Q: The target is restriction endonuclease subunit S: MVVPEGWEVVRLGDKAEIYRGGSPRPINLFLTTKSDGINWIKIGDVSPKSKFITSTQERIIPEGALYSRFVYQGDFILSNSMSFGRAYILKIDGCIHDGWLTIQKYNECFDTDFLYYTLHSKNILLQY

The starting minibinder is: MSKKELVILFPPDLSEPPKKPEEAAEFIIELAKLAGVEFSEEEKKELKKAAKRLGKKMREEEERRRQ

Here is the predicted structure of the unmutated complex.
């Protein structure tokens, strides 16, 4: 396949910030039902067909964020293996465990929807 | 994590509108087909609009920097 004229293939990490999530250990000691809890984002919080993450079933105490990756509305998250996973766009702030990657600060270079569909073409998992 | 690179299409000249944004969208659609992913007609339409927005966003960012 030929790259379209006026376009080039680039590494996403050169145009955005990519981080892995992290988990406080043991997670049971950080879970909370209190209103000041931080959303704890898990794969079970979305269906595979969802574009957005809007809520979480669990939260962690604020101290748990020191051992995790904080993410914000508008950020992408996706599984560590992109071969079979989907990307999601956050409508909430929260923390992600170490099974996730997040893509942040991409809006200087990319339209959100363009990046969304690019990630779902699975070309991100193929090396050029 | 794996050493696989996360690679994407990017129009490199922020001072110019990207050429042929619909062709870039079609390139992404065809890559998806090779990986066994079929976008719906609505998703294809959204991707094409998004590819056109890339040029507008980049031109607006460049104008802001010149002011």

A: All structures and binding effects here are computed predictions, not measurements.

Q: In the binder's second helix, Ala50 rests against target Asp113 and Phe114, while Glu61 has no steady partner. Does binding go down after Ala50Gly and Glu61Lys?

A: No, predicted binding goes up, and this becomes the working design. Gly50 only grazes the target, while Lys61 hydrogen-bonds to the backbone of target Glu108. A positive charge probably suits that acidic loop, though either mutation could be responsible.

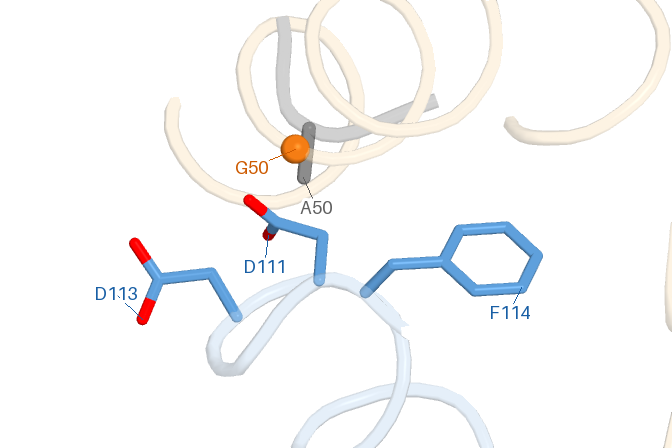
Ala50Gly, with the old residue gray, the new one orange, and target Asp111, Asp113 and Phe114 blue. The close-ups each come from a single predicted structure, whose polar contacts are dashed; the discussion ignores those that don't recur across predictions.

Q: Leu31, in the binder's first helix, touches target Met1 and Asn123; Ala51, in the second, touches target Phe114. What are Leu31Phe and Ala51Tyr likely to do?

A: Greatly diminish predicted binding. No reliable placement emerges, so crowding by the larger rings is only a guess.

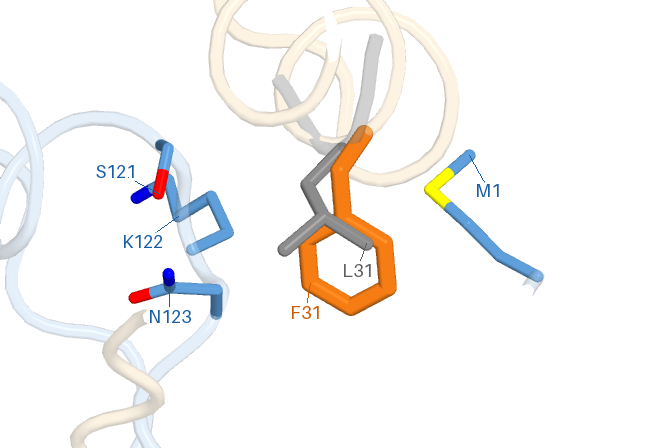
Leu31Phe overlaid on the earlier pose, near target Met1 and Asn123.

Q: Leu9, on the binder's strand, meets target Trp7 and Phe114, and binder Ala51 shares that phenylalanine. Is the variant with Leu9Ile and Ala51Glu worse than the working design?

A: Yes, it is predicted to be far worse, with no dependable bound structure. Burying a charge against an aromatic ring may be costly, but the mutations are not separated.

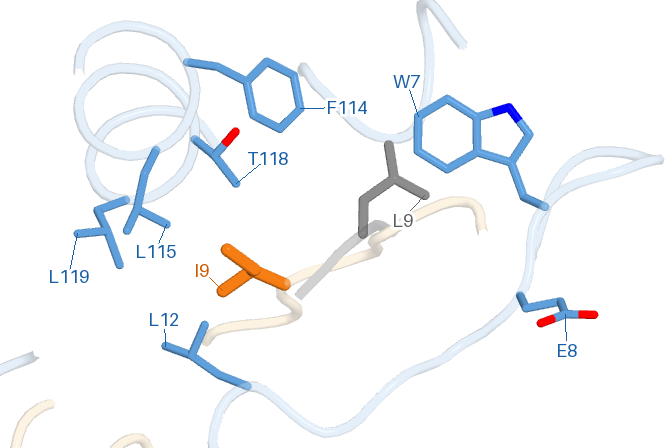
Leu9Ile among target Trp7, Phe114 and Thr118.

Q: In the binder's helices, Glu23 skims target Pro4 and Glu43 leans on target Tyr117. What would you expect from Glu23Pro with Glu43Arg?

A: Expect much weaker binding. Both new residues touch the same partners, so the contacts don't explain it. Proline might strain the helix, or arginine might be repelled by nearby target Lys49.

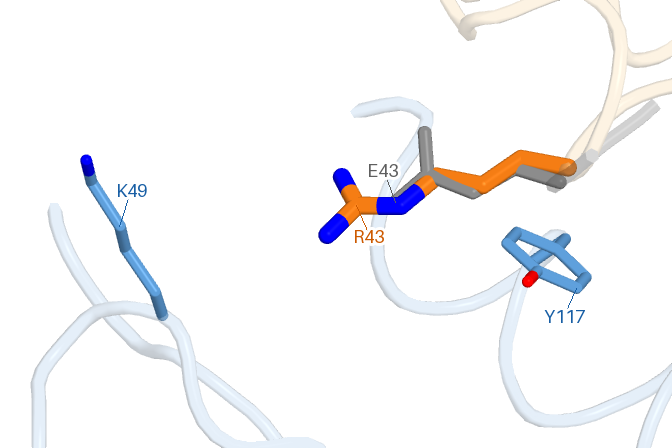
Glu43Arg near target Lys49 and Tyr117.

Q: Binder loop residue Leu6 touches target Leu12 and pairs with its backbone, while binder Glu30 meets target Met1. Do Leu6Val and Glu30Gln compromise recognition?

A: No, predicted recognition is about the same, and neither is kept. Both retain their partners, as conservative changes often do. Val6 also reaches target Ile124 and Leu126, without evident benefit.

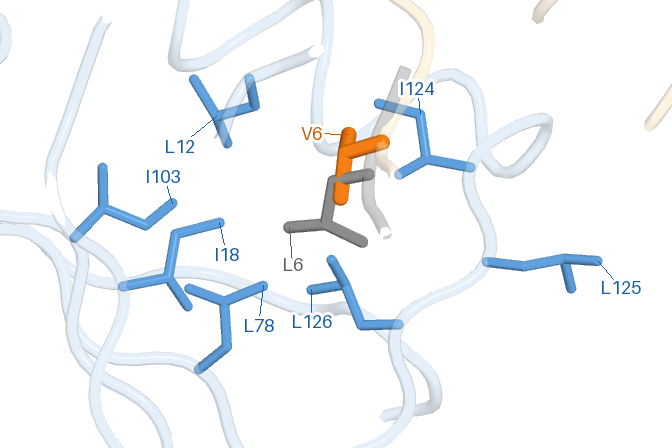
Leu6Val beside target Leu12, Ile124 and Leu126.

Q: The binder's strand residue Val7 touches target Val9, and its helical Ala32 touches target Ser121. Tell me what Val7Ala with Ala32Met does to affinity.

A: It sharply lowers modelled affinity. Ala7 trades target Val9 for Leu125 and Leu126, while Met32 adds target His120. Losing a strand-favoring valine or crowding the helix could outweigh these new contacts.

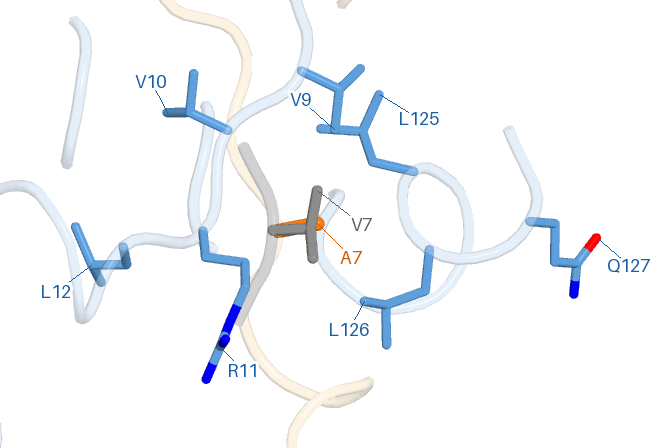
Val7Ala with target Val9, Leu125 and Leu126.

Q: On the binder's second helix, Glu43 contacts target Tyr117, and Lys57 hydrogen-bonds to the target backbone at Asn107 and Phe110. Does binding fall after Glu43Gln and Lys57Glu?

A: Yes, predicted binding falls steeply, and the binder's position becomes uncertain. Glutamate cannot donate lysine's hydrogen bonds and would face an acidic loop, which may contribute.

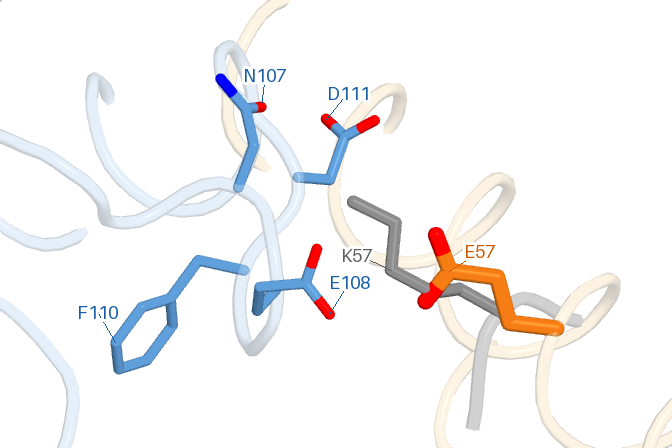
Lys57Glu overlaid on the earlier pose, near target Asn107, Glu108 and Phe110.

Q: Binder Lys4, in the opening loop, lies against target Leu126 and Tyr128, and binder Val7 against target Val9. What are Lys4Leu and Val7Ile likely to do?

A: Little in the prediction, so the working design stays. Leu4 touches target Ile18 and Leu126, and Ile7 keeps target Val9, but binder Leu6 loses its backbone bond to target Leu12. Gains and losses may cancel.

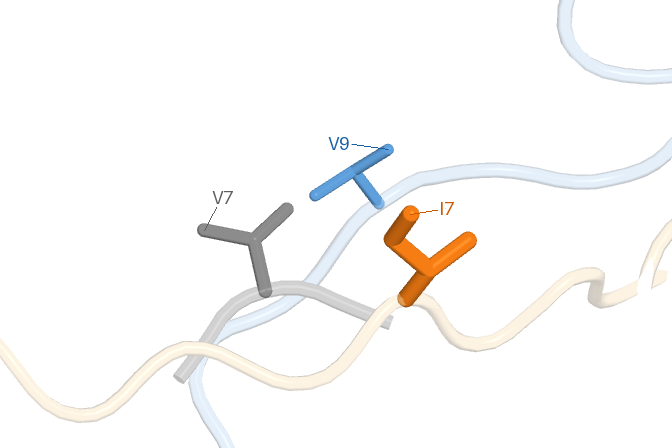
Val7Ile beside target Val9, with the old binder overlaid on the new pose.

Q: Binder Lys3, in the same loop, touches target Tyr128, and binder Leu9 touches target Trp7 and Phe114. Is the variant with Lys3Leu and Leu9Pro worse at binding?

A: No, it is predicted to be far better and becomes the working design. Leu3 nestles among target Leu12, Ile18, Leu101 and Ile103, while Pro9 meets target Met1, Trp7 and Thr118. Binder Lys4 gains a backbone hydrogen bond to target Gly13. Filling a hydrophobic pocket and stiffening the strand could both help, but their shares are unknown.

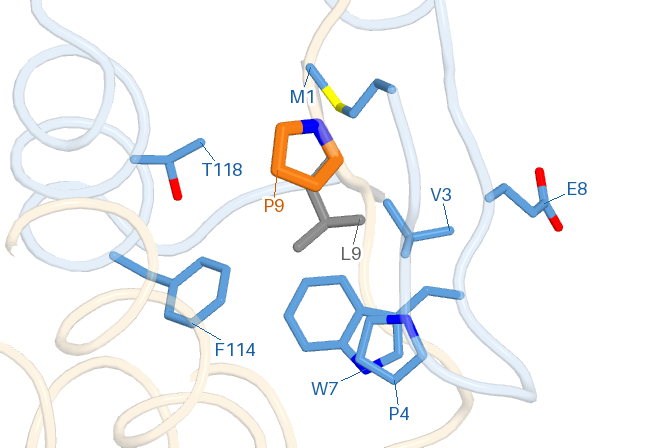
Leu9Pro among target Met1, Trp7, Phe114 and Thr118.

Q: With binder Leu3 in that pocket and Ala51 against target Phe114, what would you expect from Leu3Phe and Ala51Tyr?

A: Expect far weaker binding, with no trustworthy docking arrangement. The pocket may be too small for phenylalanine, but Ala51Tyr also appears in an earlier large loss and might suffice alone.

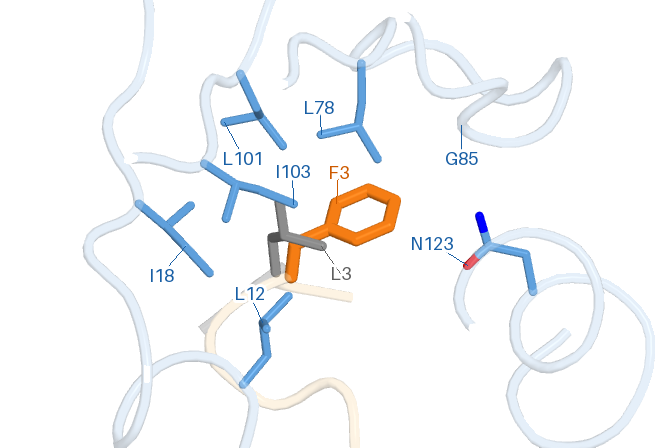
Leu3Phe with target Leu12, Ile18, Leu101 and Ile103.

Q: Binder Pro11, just past the strand, contacts target Trp7 and Phe114; the binder's helical Phe27 covers target Val3, Pro4 and Trp7. Do Pro11Gln and Phe27Tyr compromise recognition?

A: Yes, predicted recognition suffers badly. Gln11 keeps only target Trp7, Tyr27 shifts to target Met1, Val2 and Val3, and binder Pro9 loses target Met1 and Thr118. The fit around the target's aromatic rings seems to loosen.

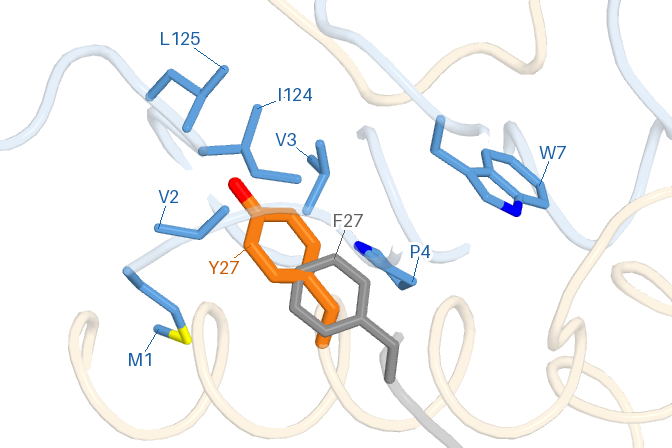
Phe27Tyr near target Met1, Val2, Val3, Pro4 and Trp7.

Q: Binder Leu6 pairs with target Leu12, and binder Lys61 now makes both a hydrogen bond and a salt bridge with target Glu108. Does binding drop after Leu6Met and Lys61Gly?

A: Yes, computed binding drops a long way. Met6 keeps the backbone bond but now lies against target Thr118, Leu119, Asn123 and Leu126. Gly61 has no lasting contact, so the missing charge pair is a plausible contributor.

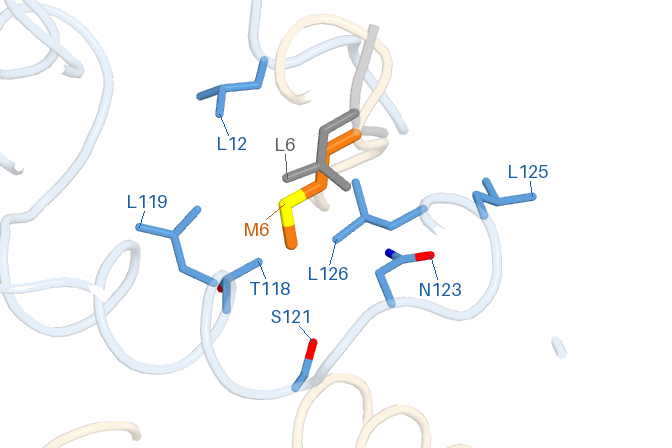
Leu6Met among target Leu12, Thr118, Leu119 and Leu126.

Q: The binder's loop residue Pro12 touches target Gly6 and Trp7, and its helical Leu54 touches target Phe110 and Phe114. What are Pro12Glu and Leu54Arg likely to do?

A: Severely diminish predicted binding. No clear binding mode emerges, but both put charges where nonpolar side chains meet aromatic rings, probably a poor exchange.

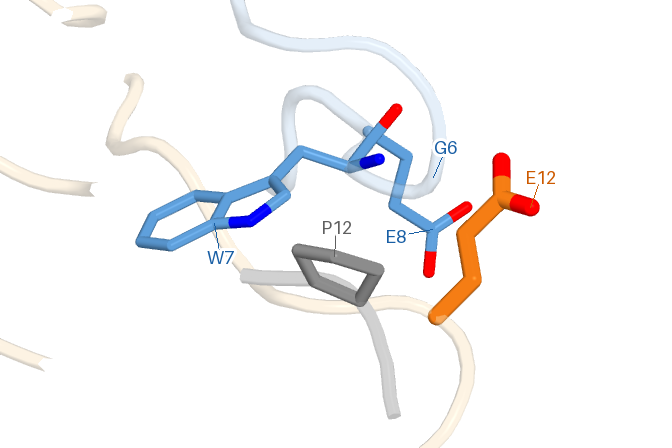
Pro12Glu beside target Gly6, Trp7 and Glu8.

Q: In the binder's helices, Ala24 sits against target Trp7 and Phe114, and Arg53 forms salt bridges with target Asp111 and Asp113. Is the variant with Ala24Lys and Arg53Ala worse?

A: Yes, far worse by prediction, and its placement is unreliable. Lysine may not fit alanine's space, and removing arginine forfeits the salt bridges.

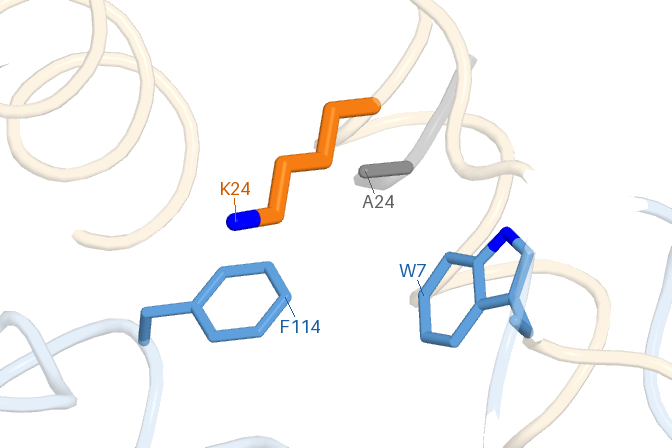
Ala24Lys overlaid on the earlier pose, against target Trp7 and Phe114.

Q: Phe39, between the binder's helices, touches target Tyr117, while binder Arg53 holds those aspartates. What would you expect from Phe39Tyr with Arg53Met?

A: Expect much weaker binding, without a convincing complex. Methionine is long but uncharged, so lost salt bridges are again a candidate cause, though tyrosine's added hydroxyl could also matter.

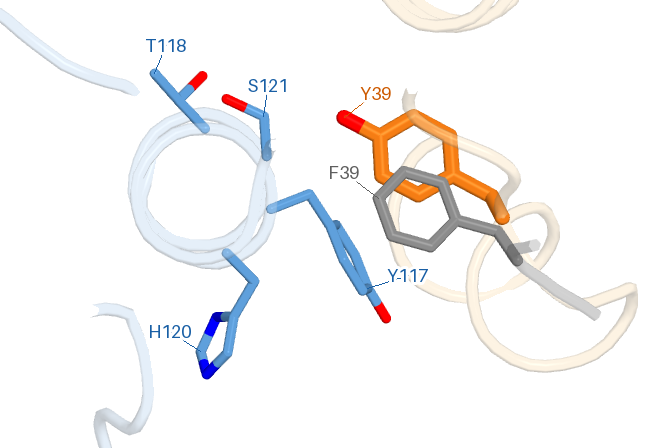
Phe39Tyr near target Tyr117, His120 and Ser121.

Q: Binder Lys4 bonds to target Gly13 and touches target Ile18, while binder Val7 meets target Val9. Tell me what Lys4Ile with Val7Ala does to affinity.

A: It greatly lowers predicted affinity. The backbone pairing slips: Ile4 bonds to target Leu12, binder Leu6 bonds to target Val10, and Ala7 touches target Trp7. Binder Leu3 loses target Leu12, Ile18 and Leu101, suggesting that the shift pulls it from its pocket.

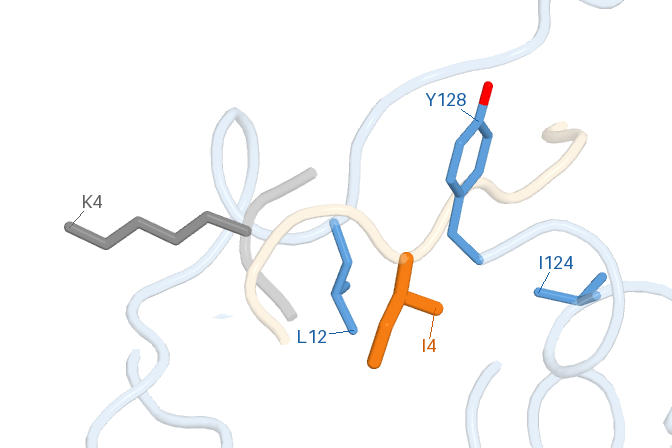
Lys4Ile near target Leu12, Ile124 and Tyr128, with the old binder overlaid on the new pose.

Q: Binder Pro11 and Ala24 both contact target Trp7 and Phe114. Do Pro11Gly and Ala24Arg compromise recognition?

A: Yes, modelled recognition is heavily compromised, leaving no credible bound arrangement. Glycine may slacken the loop, and arginine, like lysine at that position, is probably too bulky and polar.

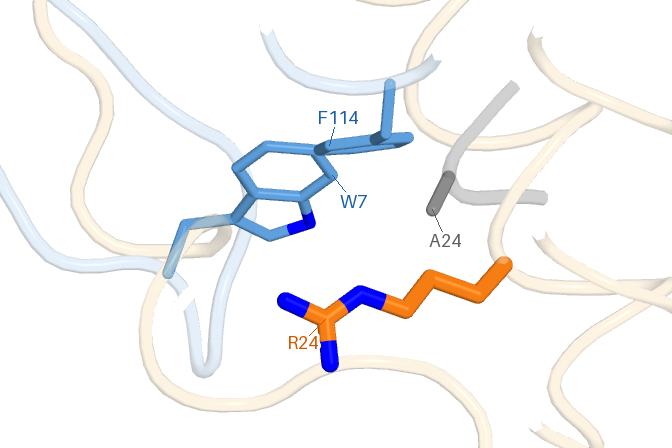
Ala24Arg overlaid on the earlier pose, against target Trp7 and Phe114.

Q: The binder's own Met1 touches target Gln127, and its Glu43 touches target Tyr117. Does binding go down after Met1Gln and Glu43Gln?

A: Yes, predicted binding goes down sharply. Gln1 finds no steady partner, Gln43 stays on target Tyr117, and binder Pro9 and Pro11 lose some packing. The cause is unclear, although every variant replacing binder Glu43 fares much worse.

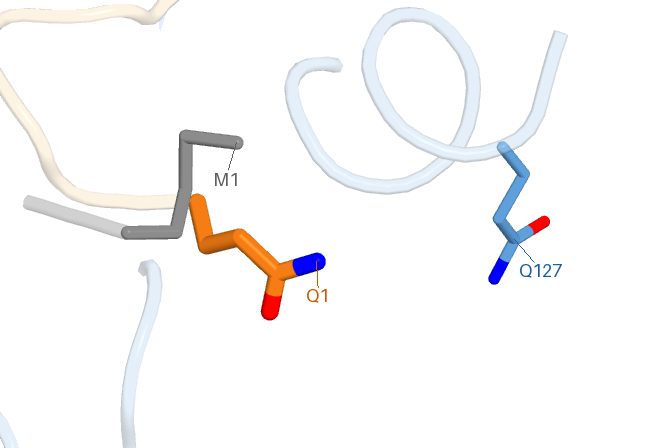
Met1Gln beside target Gln127.

Q: Binder Pro11 rests on target Trp7 and Phe114, and binder Pro12 on target Gly6 and Trp7. What are Pro11His and Pro12Asn likely to do?

A: Greatly diminish predicted binding. His11 retains only target Trp7, Asn12 moves to target Glu8, and binder Pro9 loses target Met1, Trp7 and Thr118. The rigid prolines probably hold this whole stretch in shape.

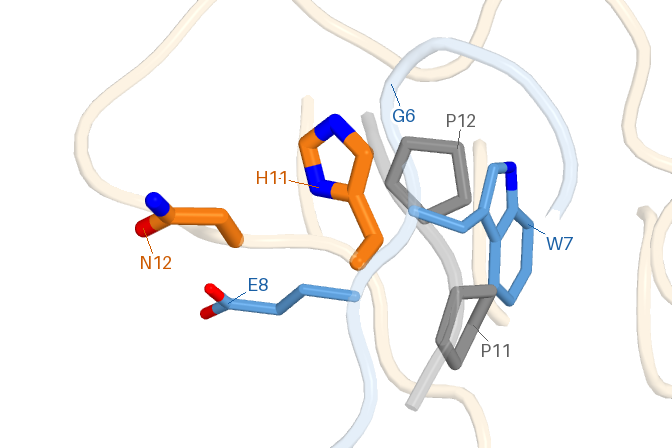
Pro11His and Pro12Asn near target Gly6, Trp7 and Glu8, with the old binder overlaid on the new pose.

Q: Which design comes out best overall?

A: The one carrying Lys3Leu, Leu9Pro, Ala50Gly and Glu61Lys. It is predicted to bind far better than the start, with a confidently modelled interface.

Its sequence is: MSLKELVIPFPPDLSEPPKKPEEAAEFIIELAKLAGVEFSEEEKKELKKGAKRLGKKMREKEERRRQ

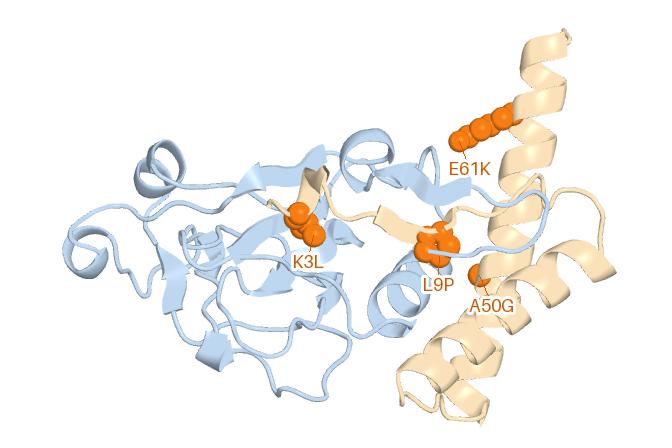
The final complex, with the target pale blue, the binder pale orange and side chains that differ from the start as orange spheres.

Q: What does this target want from a binder?

A: The predictions favor an extended segment whose residues 4, 6, 8 and 10 pair with the target backbone at Gly13, Leu12, Val10 and Glu8, with binder Leu3 filling the neighboring hydrophobic pocket. Around target Trp7, Phe110 and Phe114, they favor a close nonpolar fit from the binder: prolines at 9, 11 and 12, small alanines at 24 and 51, and the larger Phe27 and Leu54. Along the target's acidic stretch from Asn107 to Asp113, they favor the binder's positive Arg53, Lys57 and Lys61, with binder Phe39 and Glu43 retained against target Tyr117.

Some mild changes at binder positions 6, 7 and 30 appear tolerated, as does leucine at 4 before the pocket is filled. The predictions disfavor bulk or charge at 24 and 51, replacing the loop prolines, removing the second helix's positive contacts, and shifting the strand pairing. Because the mutations come in pairs, each single-position preference remains an inference.